The target is 4-hydroxy-tetrahydrodipicolinate reductase from Geobacillus thermodenitrificans.

Target sequence: MTIRIVIAGPRGRMGREAVALVQRTDHFELAAVIDRRYDGQNLADIDGFAGIDAPIYTDAVRCFTEVKPDVLIDLTTPEVGKRHAELALRYGVRPVIGTTGFTPEDIERLTELAETNEIGAIIAPNFAVGAVLMMKFARMAAKYFTDVEIIELHHDQKLDAPSGTALKTAQLIAEVRPSKKQGHPDEKETLAGARGAAYDGIPIHSVRLPGFVAHQEVIFGGEGQTLTIRHDSLDRRSFMSGVKLAVETVMHLHTLVYGLEHILE

Starting nanobody, numbered sequentially along the chain: EVQLVESGGGLVQAGGSLRLSCAASGSFLNFLHMRWYRQAPGKQRELVASILSGDLILYVDSVKGRFTISRDNAENTLYLQMNSLKPEDTAVYYCWDQLRKDSRGEYWGQGTQVTVSS

Here is the predicted structure of the unmutated complex.
């Protein structure tokens, strides 16, 4: 059966990738797009979208009521994603949302809304399947290797450190290993910060350089061996396999799932 | 069939503590969402605390800093540690769980009474 999809923000960097994903996936249909501009026009008439037949709506409610899609993909901004998640659920459309900024209170409210309407929702801050698997594998490894350091490397335009992925990885490790201070008891940091930031005694090192995209190593040490788990996101296409999986999975859900890890086996 | 049984309720003086447990039994238990609700006499059932998608913890304002929700996945048990109890916390407390594989189904316990005397 074909899944009828609306994409919010098709002209954004992630939106363009989502349009391409839908176009190359035989069981997906681009039913419409939501954009701030070009109401009533066709996406095919917009530069960069030649041959892609989809009506453009500027109003989400009108889009959902007229098009009646199965799924909304929104990879835009925190404010837009939050508004669209709620509207989609109220109008029987399954949201697949990749924005940040959802509080636990937001997620609880949206989860209850999904359950009341008996439809699925997936909100994930990270749709890179490899990154999610790296975190799951790191948690498993931490049961057997109690010494670990995290190196994350991103492009030089990233505003925060450590990355959300690195912090989440450290949190997952801390769930299964005892808290400890790593390194020699008498070691000295002759330059402040040389041992990295610490989350529950887990050093996290943040690299920012032009030429990187998004990369992480989780390095475990033990007697006579080391284990390194690494994920490299080479471009925005790395998220599309996770988006595809989420769209397919959300059709069979009747509640909200927060985090891609909860739809991976 | 999933069954949920609450325990740990009772009578306690204001300022005291109780720890509620919710033990789950059944096959293939992999909980997605877990919540505690309470219902005071003559009132509607209200949310107290949640663990959503295994990660996100939320408390209603009236219990923040006093109550702690937690879980033990090995024992399939949800907990609510209640400290600094007030007479306003008097209610029947219910656990609520939802399995990953059965996202349509919600499961409720039968409830445990908490009474806080002044």
């Amino acid at each position: 059966m074909t899944i009828r999809i609306v994409i919010a923000g098709p002209r954004g960097r992630m939106g363009r990738e989502a349009v391409a994903l839908v176009q190359r996936t035989d069981h997906f249909e681009l039913a419409a797009v939501i954009d701030r501009r070009y109401d009533g026009q066709n996406l095919a008439d917009i530069d960069g979208f030649a041959g892609i037949d989809a009506p453009i709506y500027t109003d989400a409610v009108r889009c959902f009521t007229e098009v009646k899609p199965d799924v909304l993909i929104d990879l835009t901004t925190p404010e837009v994603g939050k508004r669209h998640a709620e509207l989609a659920l109220r109008y029987g459309v399954r949201p697949v949302i990749g924005t940040t900024g959802f509080t636990p209170e937001d997620i609880e409210r949206l989860t209850e809304l999904a359950e009341t309407n008996e439809i699925g929702a997936i909100i994930a801050p990270n749709f890179a399947v490899g990154a999610v698997l790296m975190m799951k594998f790191a948690r498993m490894a931490a049961k057997y290797f109690t010494d670990v350091e995290i190196i994350e490397l991103h492009h030089d335009q990233k505003l925060d450190a450590p990355s959300g992925t690195a912090l989440k990885t450290a949190q997952l490790i801390a769930e299964v290993r005892p808290s400890k201070k790593q390194g020699h008891p008498d070691e000295k940091e002759t330059l402040a910060g040389a041992r990295g930031a610490a989350y529950d005694g887990i050093p996290i090192h943040s690299v920012r350089l032009p030429g990187f995209v998004a990369h992480q190593e989780v390095i475990f040490g033990g007697e006579g061996q080391t284990l390194t788990i690494r994920h490299d996101s080479l471009d925005r296409r790395s998220f599309m396999s996770g988006v595809k999986l989420a769209v397919e999975t959300v059709m069979h859900l009747h509640t909200l799932v927060y985090g891609l890890e909860h739809i991976l086996e | 069939e999933v069954q949920l049984v609450e325990s740990g309720g009772g009578l306690v003086q204001a300022g005291g503590s109780l720890r509620l447990s919710c033990a789950a039994s059944g096959s293939f238990l992999n909980f997605l969402h877990m919540r505690w609700y309470r219902q005071a006499p003559g009132k509607q059932r209200e949310l107290v605390a949640s663990i959503l998608s295994g990660d996100l913890i939320l408390y209603v304002d009236s219990v923040k800093g006093r109550f702690t929700i937690s879980r033990d996945n090995a024992e399939n048990t949800l907990y609510l540690q209640m400290n600094s109890l007030k007479p306003e916390d008097t209610a029947v407390y219910y656990c609520w769980d939802q399995l990953r594989k059965d996202s349509r189904g919600e499961y409720w316990g039968q409830g445990t009474q908490v009474t806080v005397s002044s």

All structures and changes in binding described here are computational predictions, not measurements.

The first step, R35S+L52R+I57L, is expected to reduce affinity sharply relative to the starting nanobody. Originally, R35 in CDR1 forms salt bridges with target E108 and E115, while in CDR2, L52 rests against target I107 and E108 and I57 only grazes target P104. The mutant cannot be placed reliably on the target. Removing the salt bridges or putting a charge beside a hydrophobic side chain could be responsible, but the effects are not separated. The starting design remains the parent, the best design so far and the basis for the next mutation.

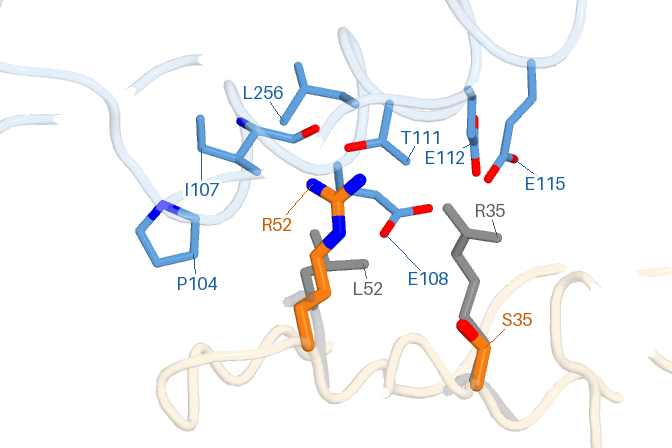
L52R and R35S overlaid on the parent's pose near target I107, E108 and E115, with old side chains gray, new ones orange and target residues blue. The close-ups each come from a single predicted structure, whose polar contacts are dashed; the description keeps to bonds found in a majority of the models.

R104Y, in CDR3, is expected to reduce affinity and is not kept. The parent's arginine lies against target H254 and hydrogen-bonds to it. A rigid ring may fit this site less readily than a flexible, positively charged chain, although the mutant's binding orientation is too uncertain to show this.

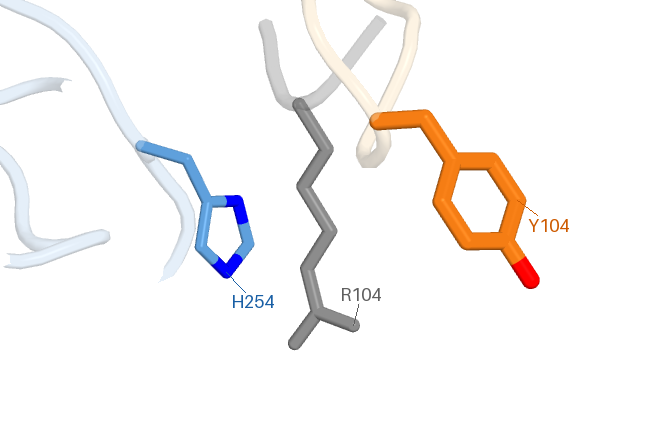
R104Y beside target H254.

With H33R, in CDR1, the expectation is enhanced affinity. Histidine contacts target T111 and hydrogen-bonds to T255 and the L256 backbone. Arginine keeps the T111 contact and instead forms salt bridges with target E108 and E115, suggesting that a long cationic side chain suits this acidic helix. The nanobody also shifts: its R35 trades target E115 for E112, and its D55 loses a salt bridge to target K168. H33R joins the parent.

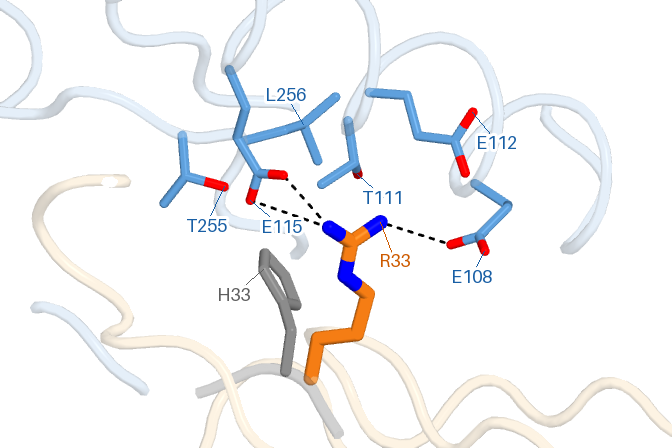
H33R among target E108, T111, E115, T255 and L256.

The combination L32F+G54V+L58F is expected to reduce affinity. Locally the mutations look reasonable. F32 lies against target T255, V257 and H262, where leucine made only marginal contact. V54 replaces a backbone hydrogen bond to target Y258 with packing against Q171, L172 and E175, and F58 retains leucine's partners. However, the pose moves, and the salt bridges from binder R33 to target E108 and from binder R35 to target E112 disappear while other polar contacts form. No single mutation can be blamed, and the parent stands.

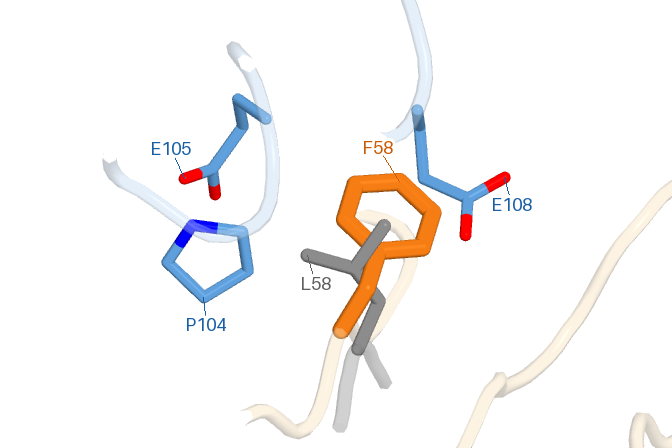
The L58F component of the triple mutation, with target P104, E105 and E108.

L52H+G54V+L56M, all in CDR2, is expected to enhance affinity and becomes the parent. Like leucine, H52 touches target I107, but it also hydrogen-bonds to target E108 and, through its own backbone, to H262. V54 again exchanges glycine's backbone bond to target Y258 for helix packing, here against K168, Q171, L172 and E175. M56 covers the same target residues as leucine: P104, I107 and Y258. In the shifted pose, binder S50 and S53 gain hydrogen bonds to target E108 and K168, respectively. Both the added packing and the polar contacts may contribute.

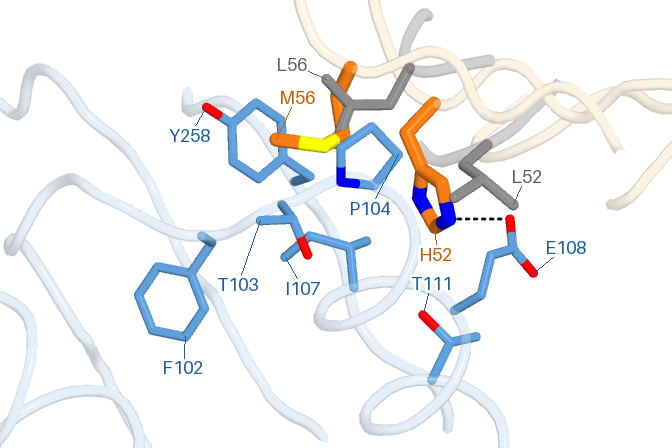
L52H and L56M with target P104, I107, E108 and Y258.

On this parent, L58F alone is expected to enhance affinity. Both side chains sit on target P104, E105 and E108, so the broader aromatic ring probably covers the start of that helix more fully. Elsewhere, binder R33 gives up its salt bridge to target E108 and hydrogen-bonds to T255 and the L256 backbone. L58F is carried forward, showing that a mutation from an unfavorable combination can help in another background.

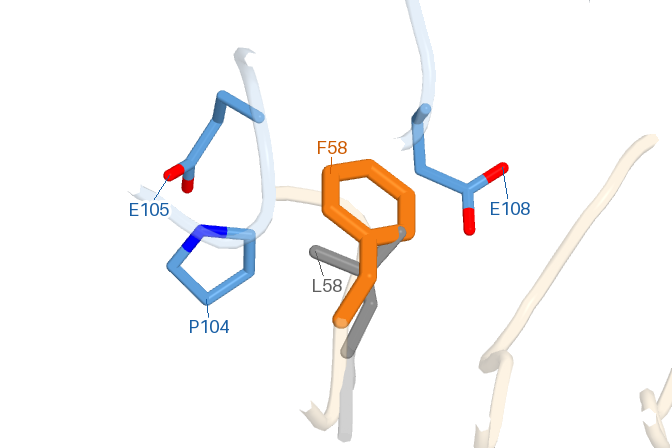
L58F against target P104, E105 and E108.

F31Y+H52L+Q98L is expected to reduce affinity greatly and is discarded. Binder residue 31 only brushes target H262 in either form. L52 lacks histidine's hydrogen bond to target E108 and its contact with I107, while L98 cannot make glutamine's hydrogen bond to target E115. Binder S53 also loses contacts. Stripping polar partners from two target glutamates is a plausible cause, though neither change is tested alone.

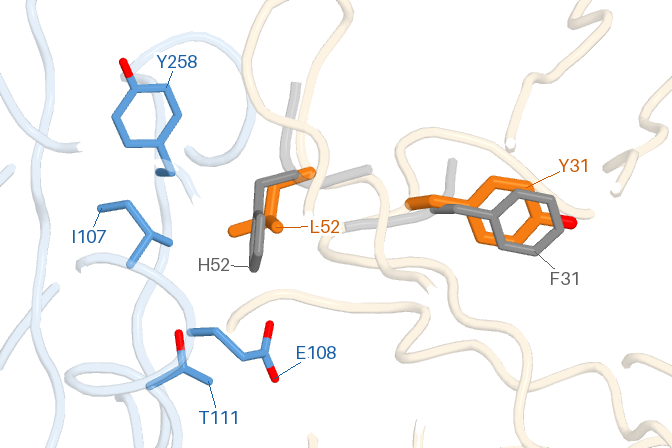
H52L and F31Y, with target I107, E108, T111 and Y258.

Reduced affinity is expected for F58H, so phenylalanine stays. Histidine still meets target P104, E105 and E108, but its smaller, more polar ring presumably packs less well over the proline and the glutamates' aliphatic portions. A separate salt bridge, from binder R104 to target E118, is also lost.

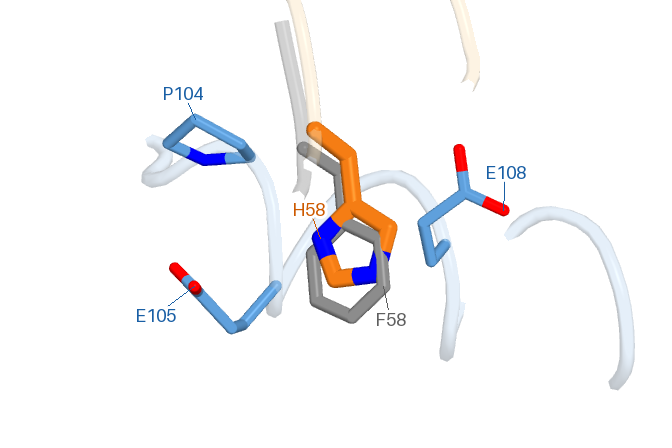
F58H against target P104, E105 and E108.

D55E is expected to leave affinity essentially unchanged, and the parent keeps aspartate. Either acid forms a salt bridge with target K168. The longer glutamate also reaches target Y258 but comes close to the negative charge of target E261, so the added contact and the repulsion may cancel.

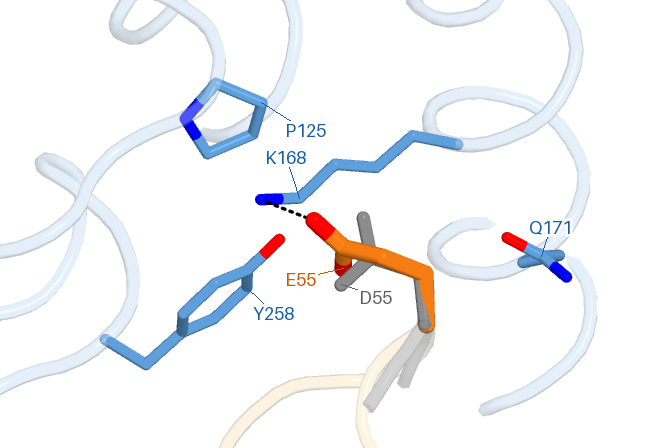
D55E near target K168, Q171 and Y258.

The reversion V54G is expected to cause a large reduction in affinity. Glycine recovers its backbone hydrogen bond with target Y258 but has no side chain to set against K168, Q171, L172 and E175. Binder R33 also loses its hydrogen bonds to target T255 and L256, and binder H52 its bond to E108. This step isolates the value of V54, which is retained: its compact hydrophobic group appears both to cover the helix and to support contacts elsewhere.

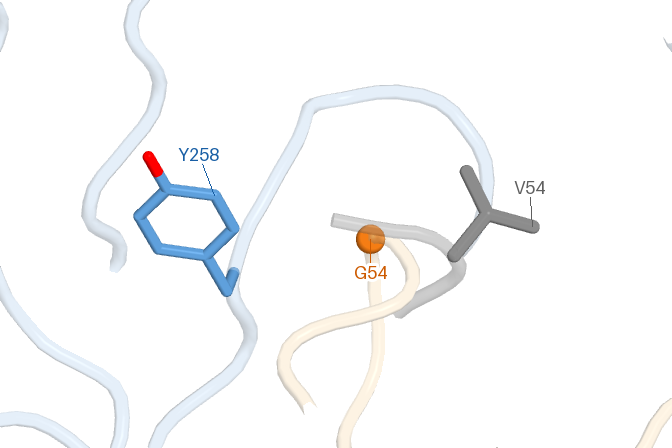
V54G beside target Y258, with the parent overlaid on the mutant's pose.

H52K is expected to reduce affinity strongly, and histidine is kept. Lysine makes ample contact, lying along target I107, T111 and Y258 and hydrogen-bonding to T111 and the L256 backbone. Yet the hydrogen bond to target E108 is gone, and binder R33 loses its bonds to target T255 and L256. Lysine may compete with R33 for the same site while placing a second positive charge near it.

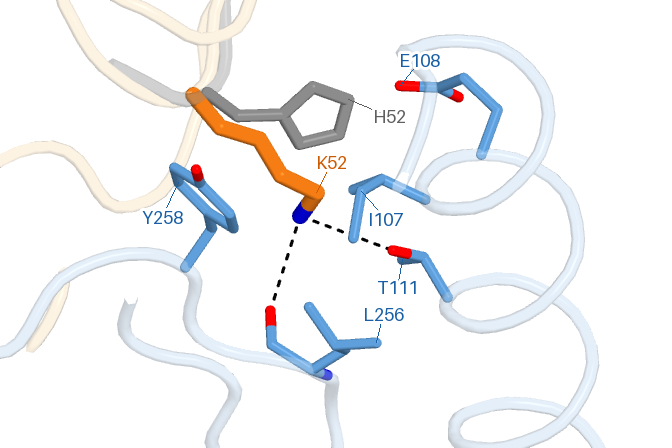
H52K among target I107, E108, T111, L256 and Y258.

For R104K, no appreciable change in affinity is expected, and the parent is unaltered. Arginine forms a salt bridge with target E118 and a hydrogen bond with H254, whereas lysine has no persistent partner. These contacts therefore seem dispensable, and the earlier R104Y result may reflect the ring or the loss of charge more than the loss of a particular bond.

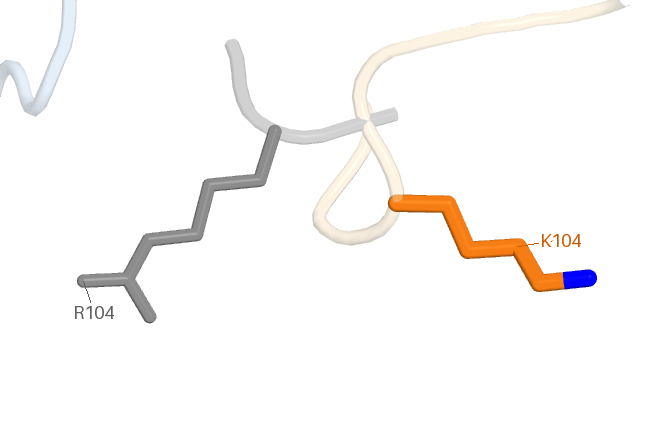
R104K with the parent overlaid on the mutant's pose and no target residue near enough to draw.

Together, R35S+V54Y+F58K are expected to reduce affinity severely, and none is adopted. In the parent, R35 pairs with target E108, V54 sits against the helix around target L172, and F58 covers target P104. No dependable pose emerges for the mutant, so a missing salt bridge, crowding by tyrosine and loss of the aromatic surface are only possibilities. Both combinations containing R35S fare badly, but neither isolates it.

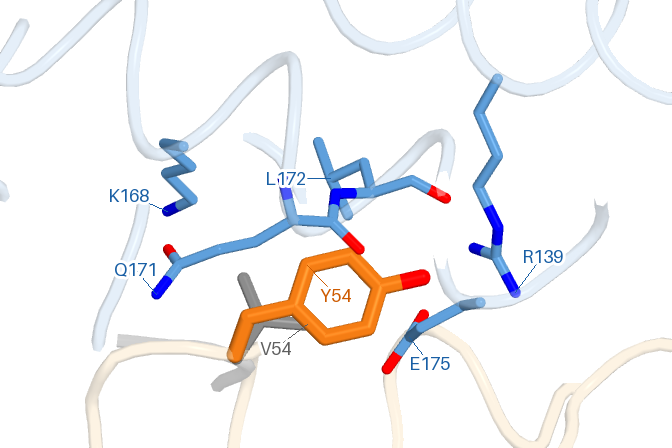
V54Y overlaid on the parent's pose, near target R139, K168, Q171, L172 and E175.

F58Y is expected to preserve affinity at about the parent's level and is not carried forward. Tyrosine occupies the same patch of target P104, E105 and E108, and its hydroxyl gains no new partner. Taken with leucine and histidine, this suggests that the six-membered aromatic ring is the useful feature.

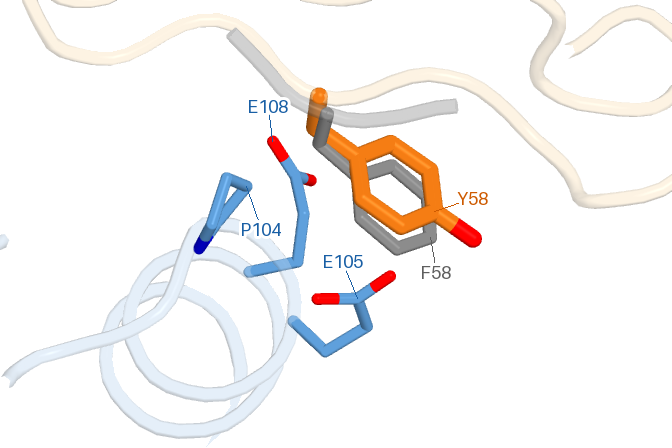
F58Y against target P104, E105 and E108.

S53A has little expected effect on affinity, so serine remains. Alanine keeps the contact with target Y258 but cannot hydrogen-bond to target K168 or E261. Those bonds may be worth little more than the bonds to water that they replace. The salt bridge from binder R104 to target E118 also disappears without evident cost.

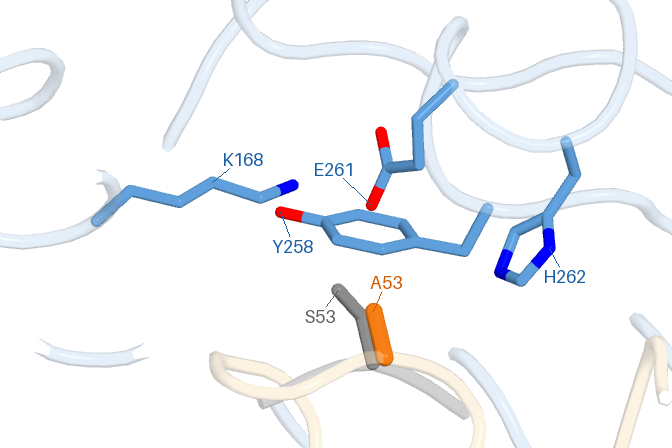
S53A near target K168, Y258, E261 and H262.

A steep reduction in affinity is expected from Y59P, which is set aside. Neither residue maintains contact with the target, so direct interactions do not explain the result. Proline restricts the backbone and lacks an amide hydrogen, and it may distort the segment carrying binder F58. Consistent with an indirect effect, binder L32, R33 and R71 lose contacts with target H262, L256 and E175, respectively.

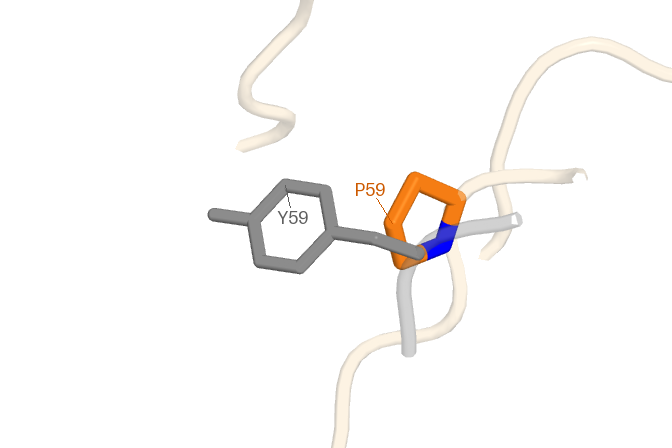
Y59P, with no target residue near enough to draw.

D55S is expected to reduce affinity, leaving the parent in place. The salt bridge to target K168 gives way to glancing contacts with K168, Q171 and Y258, and neighboring binder S53 loses its hydrogen bonds and its packing on Y258. Since glutamate is tolerated here and the S53 hydrogen bonds appear dispensable, the lost negative charge is a likely contributor.

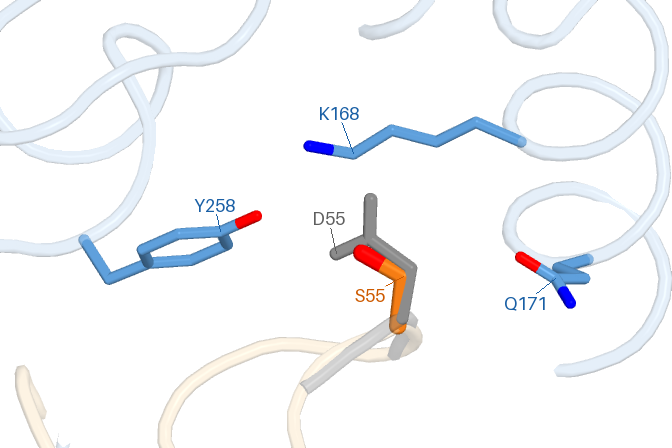
D55S near target K168, Q171 and Y258.

The best design overall carries H33R+L52H+G54V+L56M+L58F, which together are expected to enhance affinity greatly over the starting nanobody.

Final sequence: EVQLVESGGGLVQAGGSLRLSCAASGSFLNFLRMRWYRQAPGKQRELVASIHSVDMIFYVDSVKGRFTISRDNAENTLYLQMNSLKPEDTAVYYCWDQLRKDSRGEYWGQGTQVTVSS

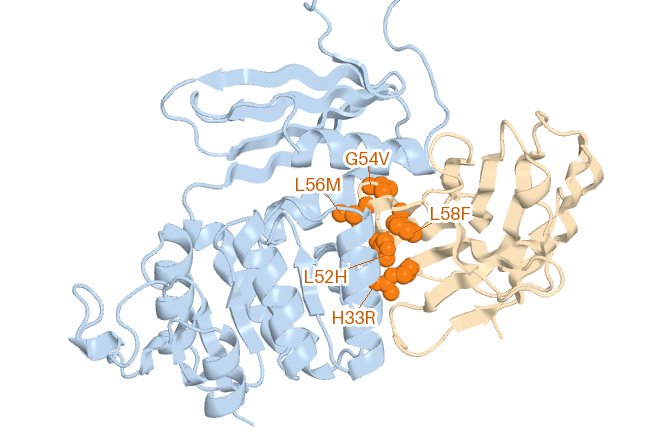
The whole final complex, with the target pale blue, the binder pale orange and side chains that differ from the start as orange spheres.

The predictions favor an interface carried largely by CDR2 and supported by cationic residues in CDR1. Binder position 54 suits a compact hydrophobic side chain, valine, against the target helix from K168 to E175. Position 58 suits phenylalanine or tyrosine over target P104, E105 and E108. Histidine at 52 combines contact with target I107 and a hydrogen bond to E108, and either acidic residue at 55 pairs with target K168. Arginine is preferred to histidine at 33, where it can reach the target's acidic helix or T255 and L256. Keeping binder R35 and Q98 opposite target E108 and E115 looks prudent, although their individual contributions, like that of M56, are untested. Alanine at 53 and lysine at 104 are tolerated.

The predictions disfavor lysine at binder position 52, glycine at 54, serine at 55, histidine at 58 and tyrosine at 104. They also disfavor proline at 59, even though that position makes no lasting contact with the target.